# Fitting a nanobody to a bacterial rhamnosidase domain

The site on this bacterial alpha-L-rhamnosidase N-terminal domain-containing protein mixes aromatic and aliphatic side chains with charged groups and strand backbone. A binder has to cover the greasy surface while satisfying the polar groups beside it. All structures and binding outcomes described here come from computation, not measurement.

Target sequence: MVLPITKSARRFGYIIWNRSKNPEVEKMLDGLTTVKVYLNGFYLGEKKIDRKYYRISLGYKFTRALPEDAKFYVLKLEDKNKLKVECE

Starting nanobody: QVQLQESGGGLVQPGGSLTLSCAASGYTFSTYNMGWFRQAPGKENEGVAAIFAIGDPTTYADSVKGRFTISRDNAKDTVYLRMNSLKPEDTAIYYCASKRSGGRGSRGSIYWGQGTQVTVSS

This is the structural model for those sequences.
């Protein structure tokens, strides 16, 4: 699934979704409290799913290091709890 | 034709140190994220450390944080993993990995080296 990399998400280091606009993210993450995050193929660690603010922290130093023409996160959940994050 | 070649593995006593190297060829090294994975017998492939192309931010698995350091030398097209305070549970085949840093056209495969064995035993 695809989420925009907003200016705020890039500046502060998040994957951010909207519960009503992106219900597929809630469905994908159902039953999980944490995920093992891989950014562009490389492991970032186990990250908490923040369901109060609908976000997962990648870390601002990594999101600010994404190429400027990267406009979307492409998300895939593998092996129950491995969140694969690609950027396009 | 991306090629990655690891070196520097070997047998070391607990508490010892090793530095792994990964020489890269066949692409513009500076635009690729680089990292290390490891696999012990009977276990899944585990991400160990990575260094991202833009700004060189680094990340580590919790199991190695504070003991391992990843670095890159763009003049030599080489990424390094300095491993200190080695433990028996660090025993594994270590694989170098490379992937374009992202953006348009960035959905290419991760490229893997052939692996280098690290054995931590008395």
């Amino acid at each position: 699934m695809v989420l925009p990399i907003t200016k705020s998400a890039r500046r502060f280091g998040y994957i951010i979704w909207n519960r009503s606009k992106n219900p597929e993210v809630e469905k994908m993450l159902d039953g999980l409290t944490t995920v093992k995050v891989y950014l562009n193929g490389f492991y970032l660690g186990e990250k908490k799913i923040d369901r109060k603010y609908y976000r997962i922290s990648l870390g601002y130093k990594f999101t600010r290091a994404l190429p400027e023409d990267a406009k979307f996160y492409v998300l895939k959940l593998e092996d129950k709890n491995k969140l694969k994050v690609e950027c396009e | 034709q991306v090629q990655l070649q690891e070196s520097g593995g070997g047998l070391v006593q607990p508490g010892g140190s090793l530095t792994l190297s990964c020489a890269a060829s066949g692409y513009t090294f500076s635009t690729y994220n680089m990292g290390w994975f490891r696999q012990a017998p009977g276990k899944e492939n585990e991400g160990v450390a990575a260094i991202f192309a833009i700004g060189d931010p680094t990340t580590y698995a919790d199991s190695v944080k504070g003991r391992f350091t990843i670095s890159r030398d763009n003049a030599k097209d080489t990424v390094y993993l300095r491993m200190n305070s080695l433990k028996p549970e660090d025993t594994a085949i270590y694989y170098c990995a490379s992937k374009r840093s992202g953006g348009r056209g960035s959905r290419g495969s991760i490229y893997w080296g052939q692996g280098t064995q690290v054995t931590v035993s008395s």

Residues are numbered sequentially along each chain, not by an antibody scheme. At the start, binder N33, F37, A50, F52, A97, K99 and I110 surround target F42. CDR2 covers a hydrophobic patch that includes target L44, F62 and A65, while CDR3 reaches target E86 and E88. Each round modifies the best design so far and is compared with it.

## Round 1: P57T and T59N

The predicted effect of P57T with T59N is strongly negative. These CDR2 residues lay against target F62, with P57 also meeting target K61 and A65, and T59 meeting target L44. The variant has no reliable placement. Losing proline's rigidity or threonine's methyl group may undermine this hydrophobic contact.

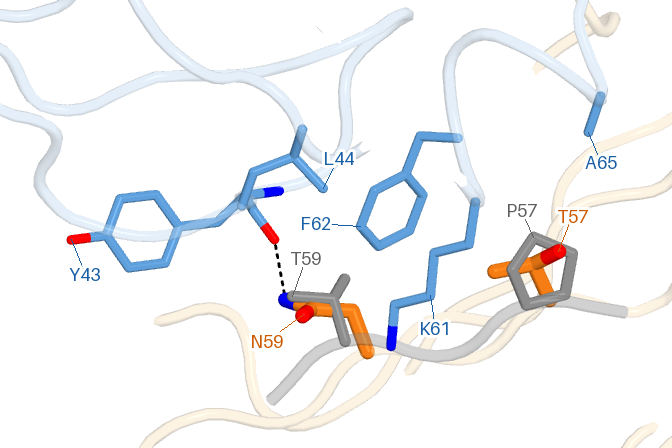
T59N and P57T near target L44, K61, F62 and A65, with old side chains in gray, new ones in orange and target residues in blue. Only one of the repeated predictions is pictured each time, with dashes for its possible hydrogen bonds; the text counts only contacts that most of the models share.

## Round 2: G35M, I54K and S101Y

With G35M, I54K and S101Y, the modelled interaction gets much weaker. Binder M35 presses against target F42 and Y101 reaches target L66 and P67, but K54 gives up isoleucine's contacts with target A65 and P67. The binder shifts, losing its N33 contact with target F42 and its E44 salt bridge to target K82. The added bulk may displace an existing fit.

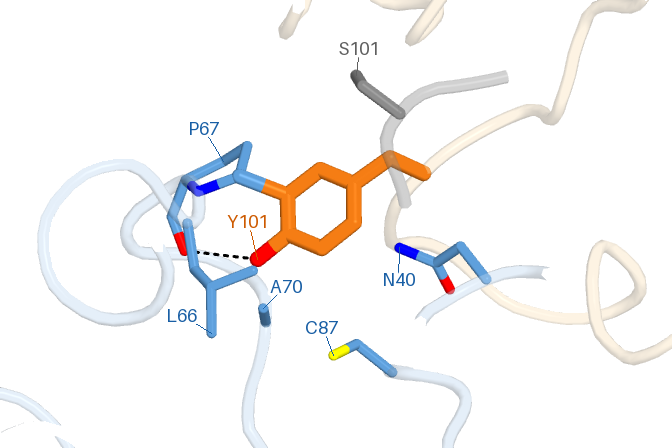
S101Y beside target N40, L66 and P67.

## Round 3: K99R and I110M

The CDR3 swaps K99R and I110M are favored by the calculation, and both are carried forward. R99 keeps lysine's salt bridge to target E86 and its contacts with target N40 and F42, adding a hydrogen bond to the N40 backbone. M110 covers target G41 as well as F42. Arginine's extra donors and methionine's flexibility plausibly suit this turn, though their contributions cannot be separated.

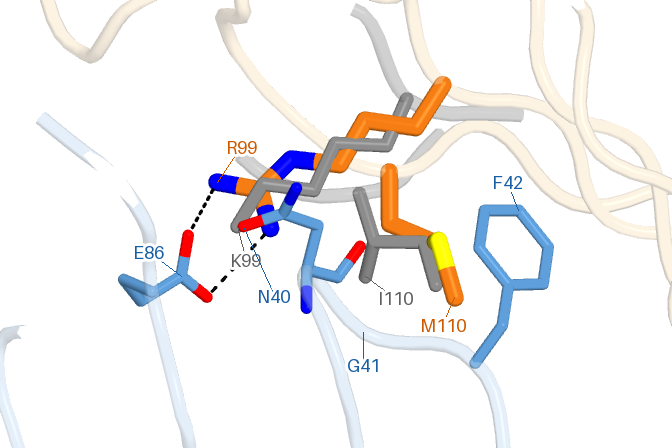
K99R and I110M around target N40, G41, F42 and E86.

## Round 4: T31D, S101A and G103A

The modelled interaction gets stronger with T31D, S101A and G103A, and all are kept. Position 31 stays clear of the target, and the CDR3 alanines, like their predecessors, only graze it. Elsewhere, binder N33 gains a hydrogen bond to target N40, and binder R104 gains a salt bridge to target D69 and contact with C87, while binder R107 loses several contacts. The benefit may come indirectly, through loop shape.

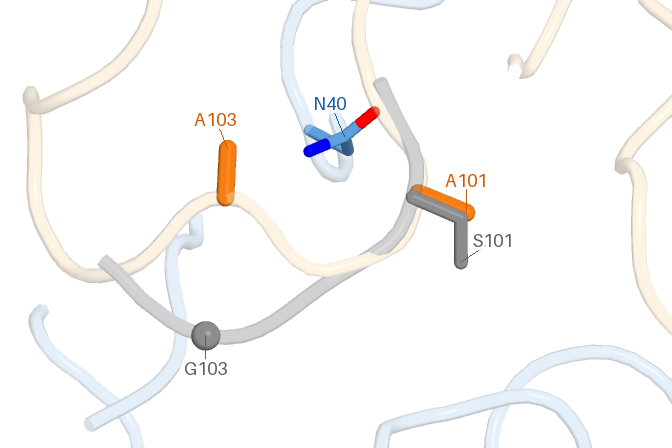
G103A and S101A near target N40, with the old binder laid onto the new pose.

## Round 5: A103G and M110Y

A103G with M110Y is strongly disfavored by the calculation. Y110 hydrogen-bonds to the target G41 backbone but loses methionine's packing against target G41 and F42. Position 103 remains peripheral, yet neighboring R104 lets go of target D69, C87 and E88. A looser loop, a poorly fitting ring or both could be responsible.

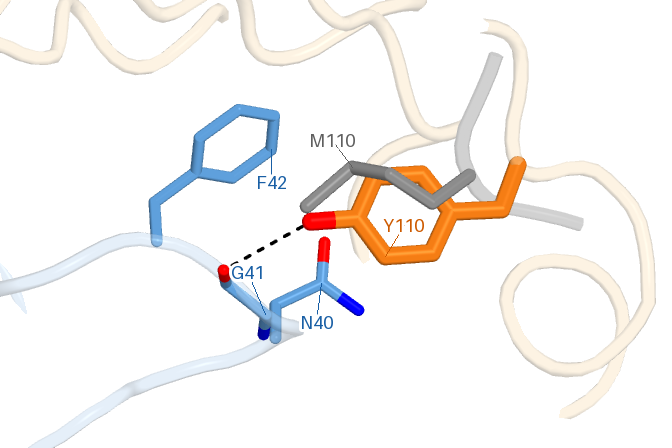
M110Y beside target N40, G41 and F42.

## Round 6: F52Y, A103L and G105K

Together, F52Y, A103L and G105K have a negative predicted effect. In CDR2, Y52 adds hydrogen bonds to the backbone of target L39 and F42 but no longer rests against N40 and F42. In CDR3, L103 makes little contact, K105 loses glycine's hydrogen bonds to target C87 and E88, and R104 loses its bridge to target D69. The new bonds apparently do not repay these losses.

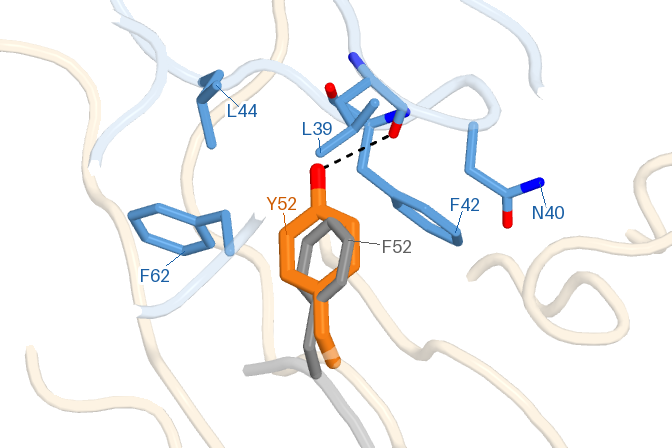
F52Y among target L39, N40, F42, L44 and F62.

## Round 7: F52L, R99S and R104Y

The calculation strongly disfavors F52L, R99S and R104Y, and leaves the pose uncertain. The swaps remove a ring from the hydrophobic patch and the arginines that paired with target E86 and D69. Any of these losses could matter.

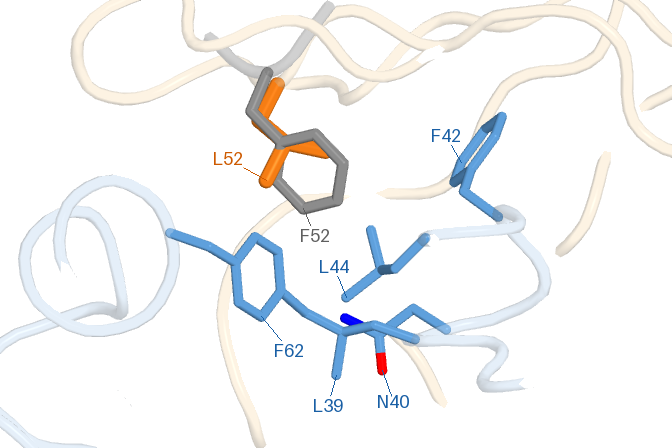
F52L with target L39, F42, L44 and F62.

## Round 8: D56N and T59D

For the CDR2 swaps D56N and T59D, the predicted effect is positive, and both join the best design so far. Position 56 makes no lasting target contact with either side chain. D59 still lies against target L44 and F62, and trades threonine's hydrogen bond to the L44 backbone for a salt bridge to target K47. A short acid seems to suit this border between greasy and basic surface, although N56 may contribute indirectly.

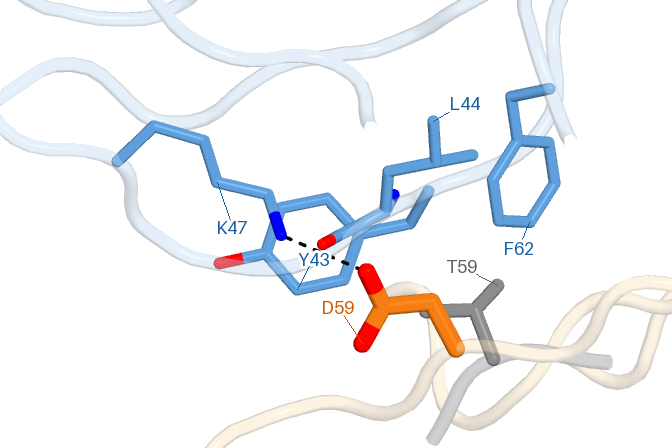
T59D near target L44, K47 and F62.

## Round 9: M34Y and G105N

M34Y and G105N make the modelled interaction weaker. CDR1 position 34 only brushes target F42 before and after. N105 loses glycine's backbone pairing with target C87, and binder R104 releases target A70 and C87, suggesting that CDR3 sits less well along this strand.

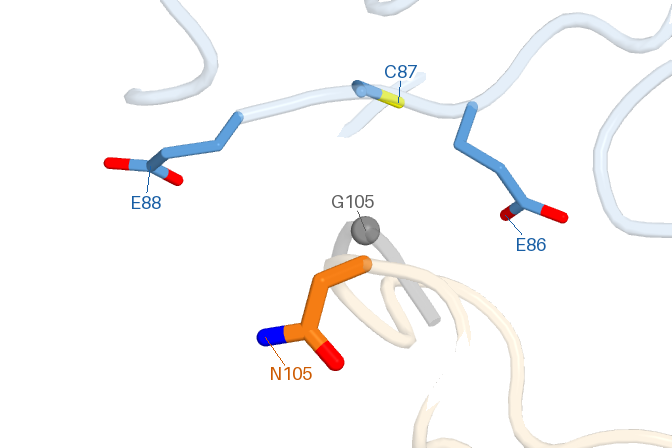
G105N beside target E86, C87 and E88.

## Round 10: N33I, R104H and G105M

The combination N33I, R104H and G105M has a strongly negative predicted effect, and no dependable pose emerges. Isoleucine cannot replace the hydrogen bond from binder N33 to target N40, and histidine is a shorter, mostly neutral partner for target D69. M105 may also disturb the pairing with target C87.

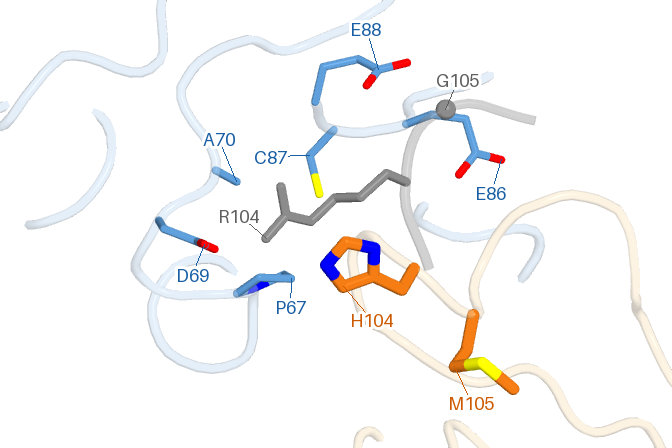
R104H and G105M near target D69, C87 and E88, with the variant laid onto the earlier design's pose.

## Round 11: A50P, D59I and A97G

A50P, D59I and A97G are heavily disfavored by the calculation, which cannot place the variant with confidence. Isoleucine removes the charge that paired with target K47. Both alanines had only marginal contact around target F42, so proline and glycine may act by disturbing the nanobody's own strands.

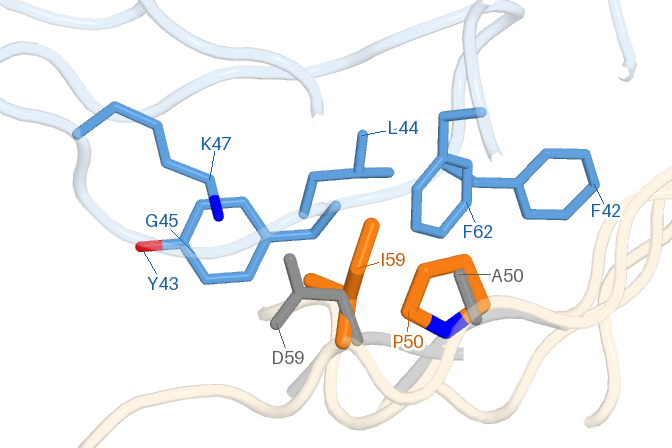
D59I and A50P near target F42, L44, K47 and F62, with the variant laid onto the earlier design's pose.

## Round 12: G35H and R104P

With G35H and R104P, the predicted effect is strongly negative and the binding geometry unresolved. Histidine adds bulk in CDR1, where glycine just reached target F42. Proline constrains CDR3 and removes the arginine that spanned target P67, D69, A70, C87 and E88.

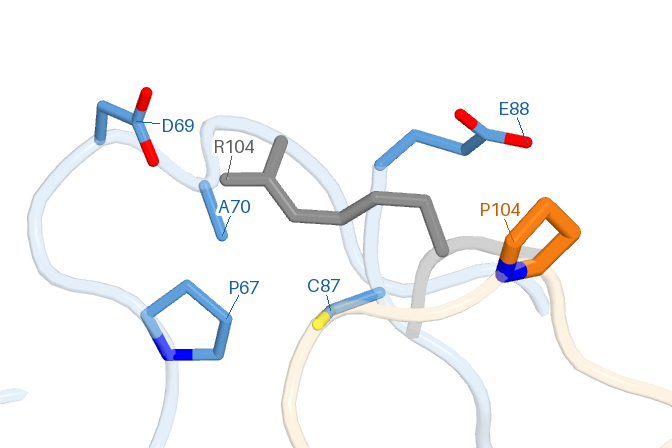
R104P near target P67, D69, C87 and E88, with the variant laid onto the earlier design's pose.

## Round 13: T58A and D59S

T58A with D59S leaves the modelled interaction essentially unchanged, and neither is kept. Position 58 stays at the fringe of target F62. S59 preserves contact with target L44 and F62 and exchanges the K47 salt bridge for a hydrogen bond to the target Y43 backbone. The bridge therefore appears replaceable.

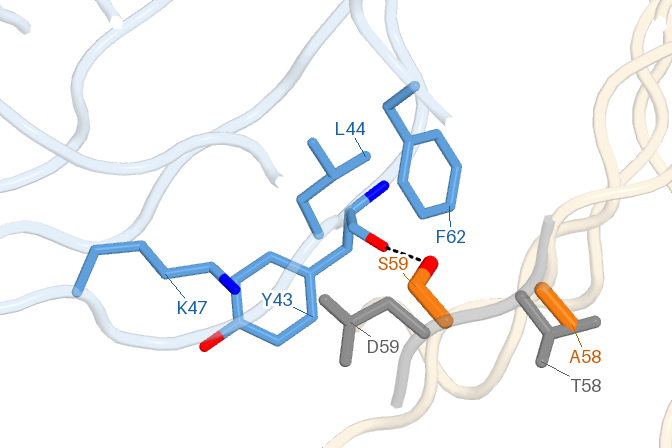
D59S and T58A near target Y43, L44, K47 and F62.

## Round 14: R100Y and G105T

The predicted effect of R100Y and G105T is neutral, so the best design so far stands. Position 100 still only skims target N40. T105 retains the backbone pairing with target C87, adds hydrogen bonds to C87 and E88, and touches E86, so glycine is not required here. These gains may be offset as binder R107 loses its bridge to target E88 and binder R104 leaves target A70.

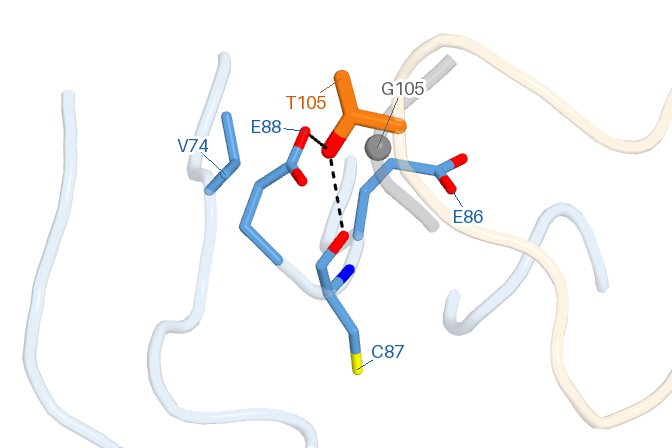
G105T along target E86, C87 and E88.

## Round 15: F52S, G102L and M110R

Under F52S, G102L and M110R, the modelled interaction gets far weaker, with no trustworthy pose. Serine cannot cover the surface that binder F52 occupied between target L39, F42 and F62, and R110 introduces charge where methionine met target F42. Position 102 previously made little contact.

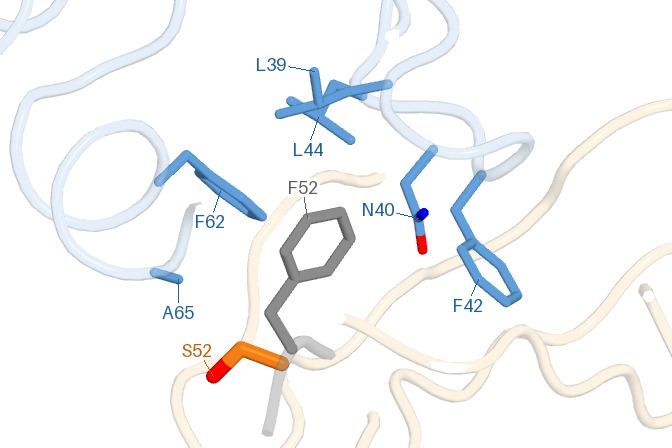
F52S near target L39, F42 and F62, with the variant laid onto the earlier design's pose.

## Round 16: N33H and I54V

N33H with I54V is disfavored by the calculation. H33 stays against target F42 but loses asparagine's hydrogen bond to target N40, while V54, like isoleucine, meets target A65. The missing bond is a plausible cause, though the smaller valine may contribute.

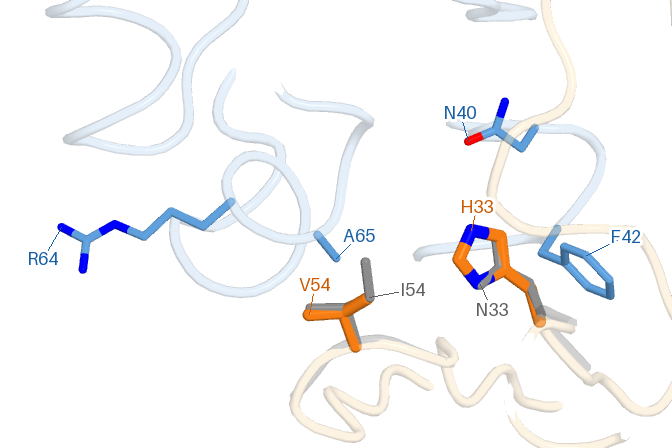
N33H and I54V near target N40, F42 and A65.

## Round 17: N33G, D59E and R107Q

The swaps N33G, D59E and R107Q make the modelled interaction much weaker. G33 loses the bond to target N40 and most contact with F42. E59 remains against target L44 and F62 but misses K47 despite keeping the charge. Q107 forfeits the bridge to target E88, and binder G105 unpairs from target C87. The losses are too widespread to blame on one swap.

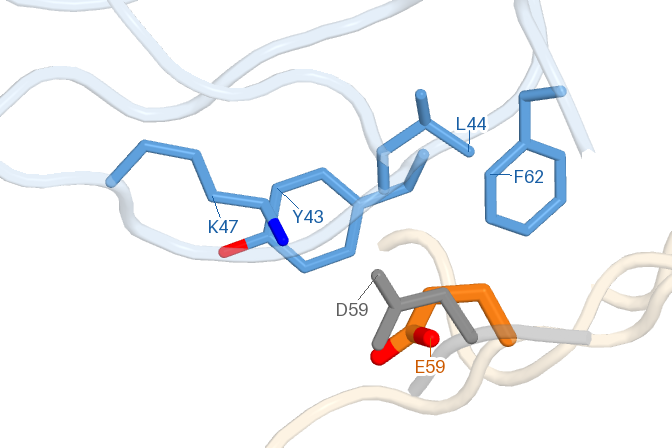
D59E beside target L44, K47 and F62.

## Round 18: G35T and T58D

The calculation strongly disfavors G35T with T58D and yields no convincing pose. Binder G35 and T58 only grazed target F42 and F62, so their contacts do not explain the result. Crowding at position 35 is one possibility.

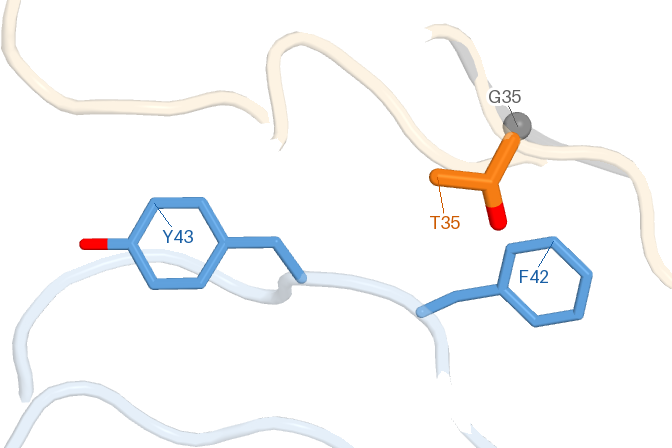
G35T near target F42 and Y43, with the variant laid onto the earlier design's pose.

## The resulting design

The best design overall comes from round 8 and carries T31D, D56N, T59D, K99R, S101A, G103A and I110M. The calculation favors it over the start by a large margin and predicts its interface with confidence.

Final nanobody: QVQLQESGGGLVQPGGSLTLSCAASGYTFSDYNMGWFRQAPGKENEGVAAIFAIGNPTDYADSVKGRFTISRDNAKDTVYLRMNSLKPEDTAIYYCASRRAGARGSRGSMYWGQGTQVTVSS

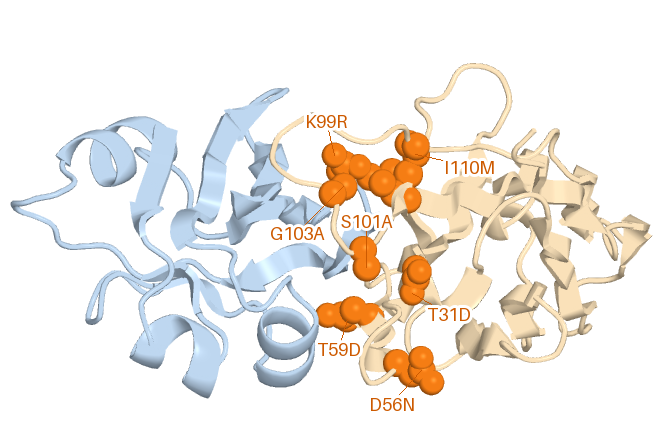
The final complex, with the target in pale blue, the binder in pale orange and side chains that differ from the start as orange spheres.

## What the target asks of a binder

The predictions favor enclosing target F42 with binder F37, F52 and a flexible, nonpolar M110, while N33 and R99 supply hydrogen bonds to target N40. On the adjoining patch around target F62 and A65, they favor F52, I54 and P57, with a short polar residue, aspartate or serine, at binder position 59.

The acidic edge is best matched by binder R99, R104 and R107, paired with target E86, D69 and E88 respectively. Binder position 105 should preserve backbone pairing with target C87, as glycine and threonine do, and alanines at 101 and 103 may support the loop.

The predictions argue against enlarging binder G35, replacing N33, F52 or R104, or trading existing packing for a new hydrogen bond. Because every swap was tested alongside others, these preferences are inferences from combinations.